Q: What is the target, and where does the binder sit?

A: It is an 8-oxo-dGTP diphosphatase from Brevibacillus. The site spans several strands, the start of a helix and nearby loops, including the C-terminal tail. The structures and binding effects are all computed rather than measured, and may be mistaken.

Q: The target's sequence is MIRYTICFLKQGSRFLMLNRFHPPTMGLWNGVGGKIEPGESPLMSVLREVWEETGIRLETATYKGVISWKLDGSLTGGMHAFLAELPDDLIYATPSLVEEGVLAWKEEDWLLHPDNSGVPENLPLFLPVMLSTTDCFAYHFDYSKGRVVAHEKRPLPELIK

The 63-residue starting minibinder, our first working design, is MRFILVDDLLHIQDKKGNVLASIDLKKEVKNEDEIRKAVSKYVPDEKDLEKLVKKIMELLGLI

A model of the two together, with the target as the first chain:
């Protein structure tokens, strides 16, 4: 069962990123999101989390697929991934200290730089694909000792065409 | 309209990827009639509706 959501909040060439105070991605820049509450759809959850963590009210978000993982062969998890285009005229002052961590604007090329150790190791493996297509994918990552040791991408099937 | 399955969750989305509804197939539907009622307003064409209902029934092991 996919229990989490994540949203990448894009404004032009930059993203509003959250550096969390707590696990799972403590100390790393990632999208905004959290645990899906009982009775919530993934969309309801991600819109709520964006509002709670940033104060930004989104009308909707674009679904990009599911990101899942297996840690050291046994512990699994996953999140529904969304992309939201923020209005070009939105002004959001950063750095901003919030309950969950620190929000800051990060340029796309900084986030995706191959030497960047400030983001989760899987982020540069899925985000470029999400930005390049409207198709939805399942991204799966096998971790061993905190490192990605295998990953795969599969199109999510459409039940009818 | 696109119908994408992730685990037991059926996402119903427009061509831009905006989610219009999500249906937990294991919790919200038990038979063909309930499946049809849950998805029919998103599938106006009867042929497409029957294809979708049949596919969901197959996935649930009802046929």
């Amino acid at each position: 069962m996919i229990r989490y959501t994540i949203c990448f909040l894009k404004q032009g060439s930059r993203f509003l990123m959250l550096n969390r105070f707590h696990p799972p991605t403590m100390g790393l820049w990632n999208g905004v999101g959290g645990k899906i509450e009982p009775g919530e759809s993934p969309l309801m959850s991600v819109l709520r989390e964006v509002w709670e963590e940033t104060g930004i009210r989104l009308e909707t978000a674009t679904y990009k697929g599911v990101i899942s993982w297996k840690l050291d062969g046994s512990l699994t998890g996953g999140m529904h991934a969304f992309l939201a285009e923020l209005p070009d005229d939105l002004i959001y002052a950063t750095p901003s200290l919030v309950e969950e961590g620190v929000l800051a604007w990060k340029e796309e090329d900084w986030l995706l730089h191959p030497d960047n150790s400030g983001v989760p190791e899987n982020l540069p493996l899925f985000l470029p694909v999400m930005l390049s297509t409207t198709d939805c994918f399942a991204y799966h990552f096998d971790y061993s000792k905190g490192r990605v040791v295998a990953h795969e991408k599969r199109p999510l099937p459409e039940l009818i065409k | 309209m696109r119908f994408i399955l992730v685990d037991d969750l059926l996402h119903i989305q427009d061509k831009k990827g905006n989610v219009l509804a999500s249906i937990d197939l294991k919790k919200e539907v038990k038979n063909e009639d309930e499946i049809r009622k849950a998805v029919s307003k998103y599938v106006p064409d009867e042929k497409d509706l029957e294809k979708l209902v049949k596919k969901i029934m197959e996935l649930l092991g009802l046929i």

If Phe3→Leu and Leu10→Val were the only changes to it, would predicted binding stay the same?

A: No, it would fall sharply, so neither is kept. In the binder's first strand, Phe3 shares a backbone hydrogen bond with target Leu159 and rests against Ile160. Leu10, in its second strand, also meets Leu159. The variant has no reliable modelled placement; perhaps the smaller side chains support the target's tail poorly.

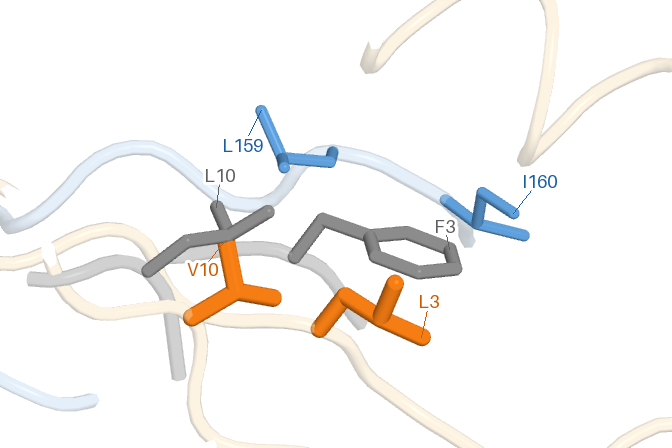
Phe3→Leu and Leu10→Val by target Leu159 and Ile160, with old side chains gray, new ones orange and target residues blue. The close-ups each come from a single predicted structure, whose polar contacts are dashed; the discussion ignores those that don't recur across predictions.

Q: Would Phe3→Glu with Val19→Thr hurt the binder's grip?

A: Yes, predicted binding weakens greatly, and both are dropped. Val19, in a binder loop, lies against target Leu43 and Tyr63. Both substitutions put polar groups at hydrophobic contacts, a plausible cost, but again no dependable pose emerges to inspect.

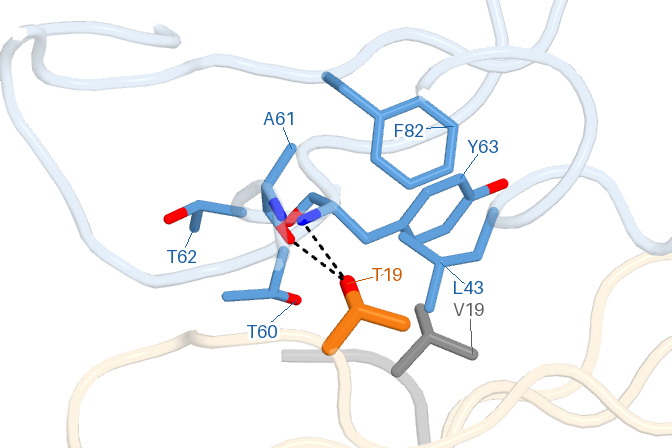
Val19→Thr with target Leu43, Tyr63 and neighbouring residues.

Q: Were the binder to carry Asp7→Glu and Lys15→Glu, how would it fare?

A: Likely better, and both enter the working design. In the binder's loops, Asp7 only grazes target Met1 and Ile2, whereas the longer Glu7 settles against Ile2. Lys15 has no lasting contact, and Glu15 just brushes target Thr134. Either reach or charge could be responsible.

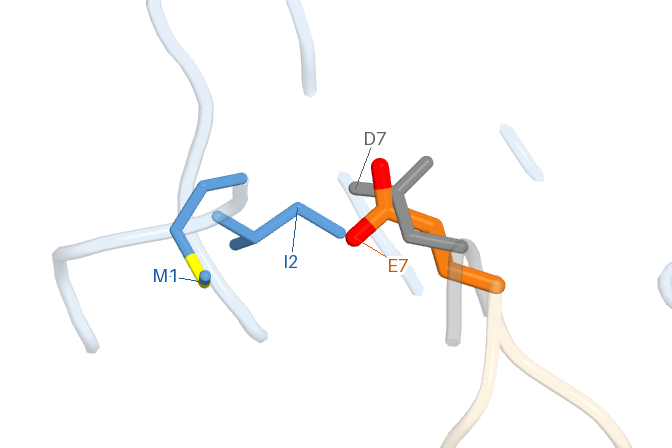
Asp7→Glu beside target Met1 and Ile2.

Q: Might Leu9→Ile be expected to bind more poorly?

A: Yes, poorer binding is expected, so Leu9 stays. This second-strand residue touches target Pro42, and Ile adds His80. Although binder Glu7 and His11 also gain contacts, the hold on the target's tail loosens: binder Leu5 loses its backbone bond to Pro157, and Leu10 leaves Leu159. Binder Arg2 also loses a salt bridge to target Asp135. These losses may outweigh the gains.

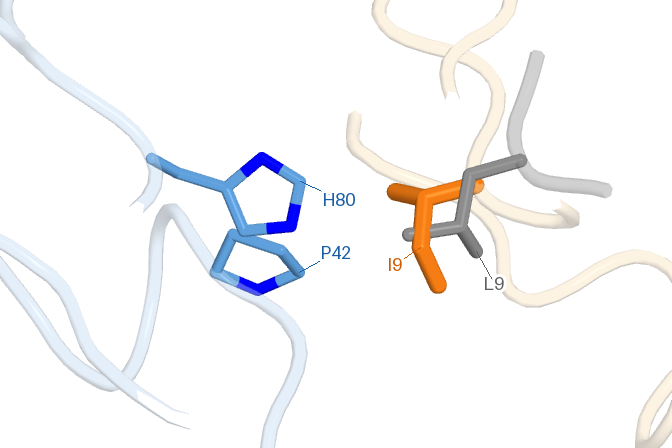
Leu9→Ile beside target Pro42 and His80.

Q: Assuming Lys55→Glu were built, would it beat the working design?

A: Most likely yes, by a wide margin, and it is carried forward. Lys55, in the binder's second helix, lies against target Leu159. Glu keeps that contact, adds Ile160 and hydrogen-bonds to its backbone. The benefit could come from those additions or from removing a positive charge near the target's terminal Lys161.

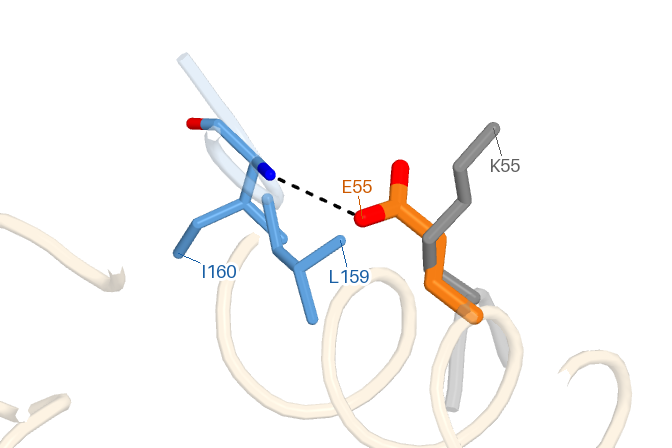
Lys55→Glu beside target Leu159 and Ile160.

Q: If Lys51→Arg and Leu52→Val were the only differences, would predicted binding hold?

A: No, it would drop steeply, and the pair is rejected. In the same helix, Arg51 touches target Ile160 just as Lys does. The shorter Val52 keeps Ile160 but loses Leu159, which binder Phe3 now meets. Valine, also less suited to helices, is the likelier culprit, though it is not tried alone.

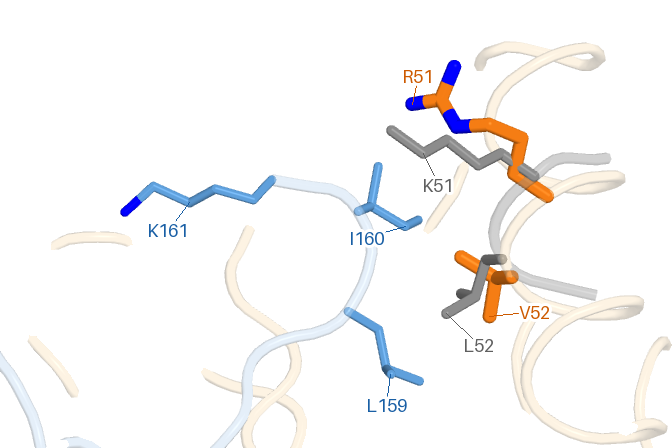
Leu52→Val and Lys51→Arg near target Leu159, Ile160 and Lys161.

Q: Would His11→Phe with Ser22→Val weaken the grip?

A: No, it is predicted to improve, and the working design takes both. His11, in the binder's second strand, meets target Pro42 and Tyr63; Phe keeps these and adds His80. In the third strand, Val22 rests on target Ser41, which Ser22 hardly reaches. Fuller nonpolar contact at either position may explain the gain.

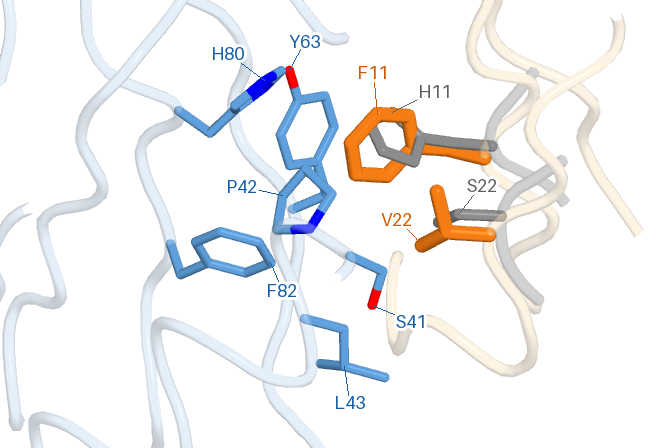
His11→Phe and Ser22→Val with target Ser41, Pro42, Tyr63 and His80.

Q: How would a binder carrying Leu10→Tyr and Phe11→Met fare?

A: Likely far worse, so both are discarded. Tyr10 still touches target Leu159, but Met11 keeps only Pro42 and Tyr63, giving up His80 and Phe82. Binder Val6 also loses target Tyr63 and Leu156, and binder Glu55 stops resting on Ile160. A flexible chain may fill this aromatic patch less well than a ring, or the bulkier Tyr10 may disturb the fit.

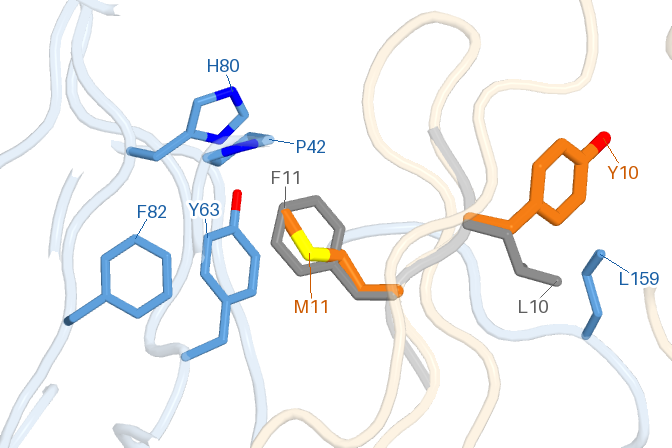
Phe11→Met and Leu10→Tyr with target Pro42, Tyr63, His80, Phe82 and Leu159.

Q: Might Gln13→Thr, Asn18→Lys and Leu20→Lys together bind more poorly?

A: No, they are predicted to bind better, and all three are kept. In the binder's strands, Thr13 gives up Gln's faint contacts with target Tyr63, Thr134 and Cys136, while position 20 has no steady contact either way. Lys18, in the loop between, stays on target Thr60 but lacks Asn's hydrogen bond to Thr62. Binder Arg2 loses contacts too, so the interface changes leave the gain unexplained.

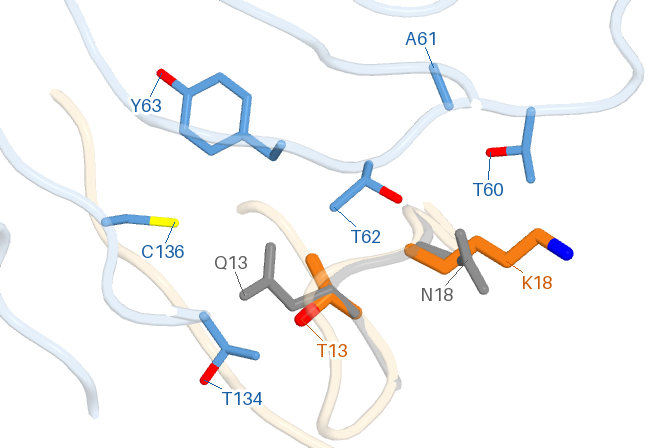
Asn18→Lys and Gln13→Thr near target Thr60, Thr62, Tyr63, Thr134 and Cys136.

Q: Would a variant with Val19→Tyr and Lys51→Phe beat the working design?

A: Probably not; it is predicted to fall far short and is set aside. Tyr19 retains target Leu43 and a backbone bond with Ala61, but loses Val's contact with Tyr63 and its backbone's bond to Thr60. The ring may be too large here. Phe51 still meets target Ile160, although binder Glu55 no longer lies against it.

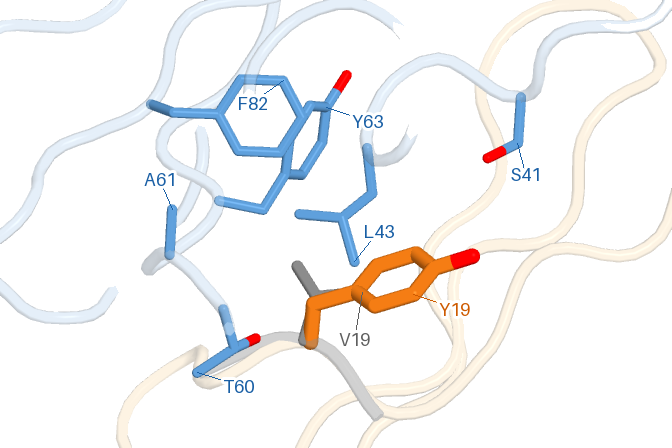
Val19→Tyr among target Leu43, Thr60, Ala61 and Tyr63.

Q: If Ile4→Val were the only difference, would predicted binding remain the same?

A: Yes, roughly, and Ile4 stays. Either side chain in this first-strand position touches target Cys136, Leu156 and Glu158, so the extra methyl group seems dispensable. Binder Arg2 gains polar contacts with target Thr134 and Asp135, without evident benefit.

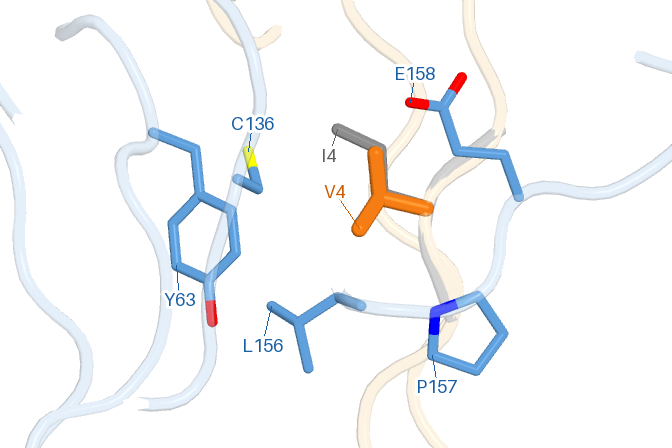
Ile4→Val by target Cys136, Leu156 and Glu158.

Q: Would Leu9→Val with Asp48→Ile hurt the grip?

A: No, predicted binding holds steady, and neither is adopted. Val9 loses target Pro42, while Ile48, in the second helix, lies against target Ile160, which Asp only skims. Binder Val6 also picks up target Val66. These effects may cancel, or each may matter little.

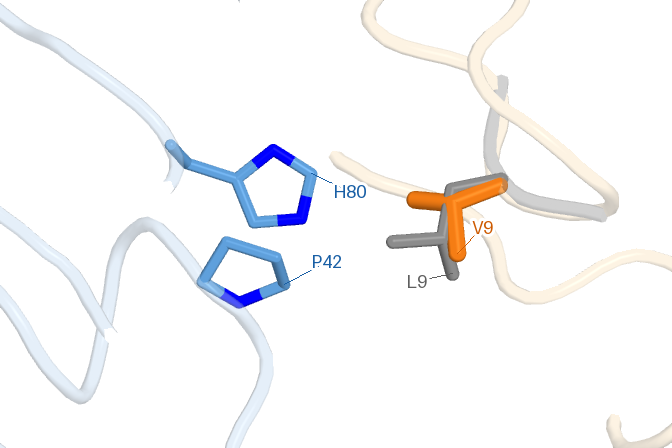
Leu9→Val near target Pro42 and His80.

Q: Were the binder to carry Arg2→Pro and Leu5→Phe, how would it compare?

A: Likely much worse, so both are rejected. Arg2, in the first strand, hydrogen-bonds to the backbone of target Thr134 and forms a salt bridge with Glu158. Pro can do neither and merely touches Glu158. Phe5 preserves the backbone bond to target Pro157, but binder Ile4 and Leu10 lose contacts with the tail. Losing Arg's polar bonds plausibly contributes, and proline also suits strands poorly.

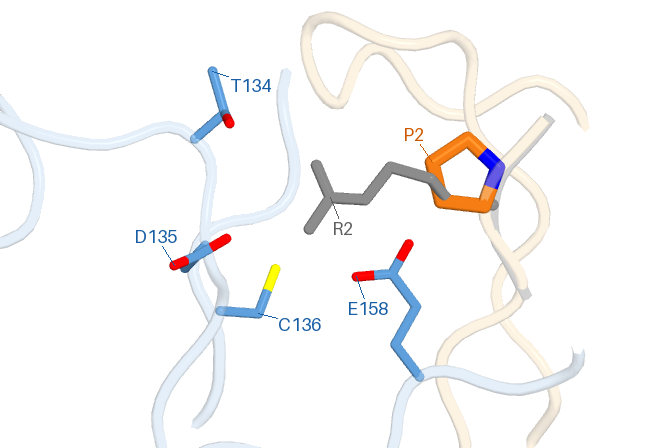
Arg2→Pro near target Thr134, Asp135 and Glu158.

Q: Might Phe11→Val with Gly17→Trp be expected to bind more poorly?

A: Yes, poorer binding is expected, and neither is kept. Val11 holds only target Tyr63, losing Pro42, His80 and Phe82. Trp17 keeps the binder loop's backbone bond with Tyr63, spreads over target Thr134, Asp135 and Cys136, and hydrogen-bonds to Thr134's backbone. Meanwhile binder Arg2 loses its own bond there, and binder Ile4 leaves Cys136 and Glu158. Trp may be displacing existing contacts while Val underfills its patch.

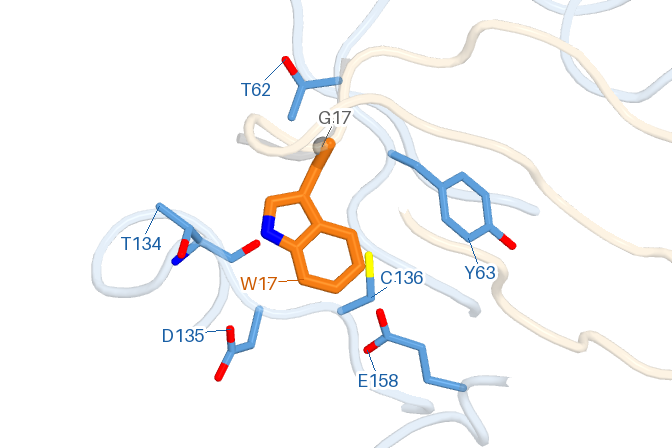
Gly17→Trp near target Tyr63, Thr134, Asp135 and Cys136.

Q: Assuming Arg2→Gln, Val43→Trp and Asp48→Val were combined, would they beat the working design?

A: Probably not; predicted binding is far weaker, and all are dropped. Gln2 touches target Glu158 without Arg's salt bridge or its bond to Thr134. Binder Trp43, in a loop, and Val48 lose their predecessors' faint contact with target Ile160. Binder Phe3, Ile4 and Leu5 also lose tail contacts. This again suggests Arg2 matters, without isolating it.

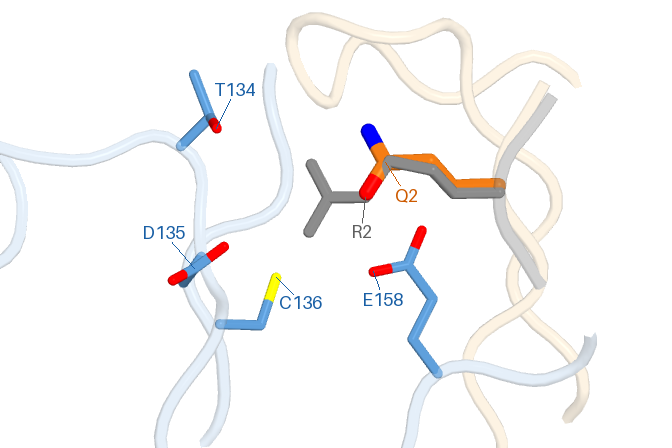
Arg2→Gln near target Thr134, Asp135 and Glu158.

Q: If Leu5→Gln were the only difference, would predicted binding stay the same?

A: Yes, about the same, so Leu5 remains. This position binds target Pro157 through its backbone, which Gln does equally well, probably explaining the tolerance. Binder Lys18 slips off target Thr60 at no apparent cost.

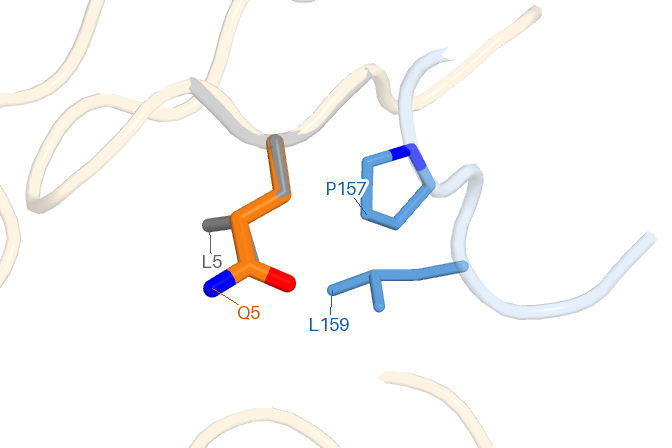
Leu5→Gln by target Pro157 and Leu159.

Q: Would Glu7→Gln with Glu55→Ala hurt the grip?

A: No, predicted binding holds level, and the working design is unchanged. Gln7 rests on target Ile2 as Glu does. Ala55 scarcely reaches target Leu159 and loses Ile160, hydrogen bond included; binder Lys51 leaves Ile160 too. Unless Gln7 compensates, the earlier gain at position 55 may owe more to removing Lys than to Glu's contacts.

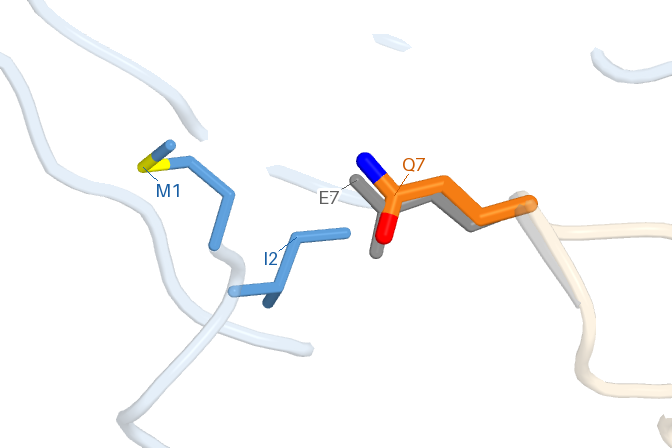
Glu7→Gln beside target Met1 and Ile2.

Q: Which design is best overall?

A: The one carrying Asp7→Glu, His11→Phe, Gln13→Thr, Lys15→Glu, Asn18→Lys, Leu20→Lys, Ser22→Val and Lys55→Glu. It has a confidently modelled interface and is predicted to bind far better than the start.

Its sequence is MRFILVEDLLFITDEKGKVKAVIDLKKEVKNEDEIRKAVSKYVPDEKDLEKLVKEIMELLGLI

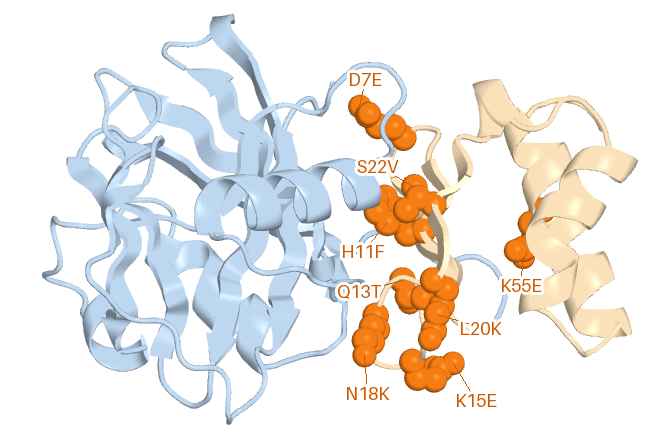
The final complex, with the target pale blue, the binder pale orange and side chains that differ from the start as orange spheres.

Q: What does this target want from a binder?

A: The predictions favor holding two areas. At the target's tail, binder positions 3 and 5 pair through their backbones with Leu159 and Pro157, while binder Phe3, Leu10 and Leu52 give Leu159 and Ile160 a hydrophobic bed. They favor Arg at binder position 2, facing target Thr134 and Glu158, and Glu over Lys at 55, where Ala may also serve.

At the patch formed by target Pro42, Leu43, Tyr63, His80 and Phe82, they favor Phe at binder position 11, a compact hydrophobic Val at 19 and Leu over Ile at 9. Binder Gly17 and Val19 add backbone bonds with target Tyr63 and Ala61.

Binder position 4 tolerates Val, and 5 tolerates Gln. The changes to avoid appear to be shrinking the hydrophobic anchors, making them polar, replacing Arg2 and adding bulk at 17 or 19, though these lessons come from steps with several substitutions at once.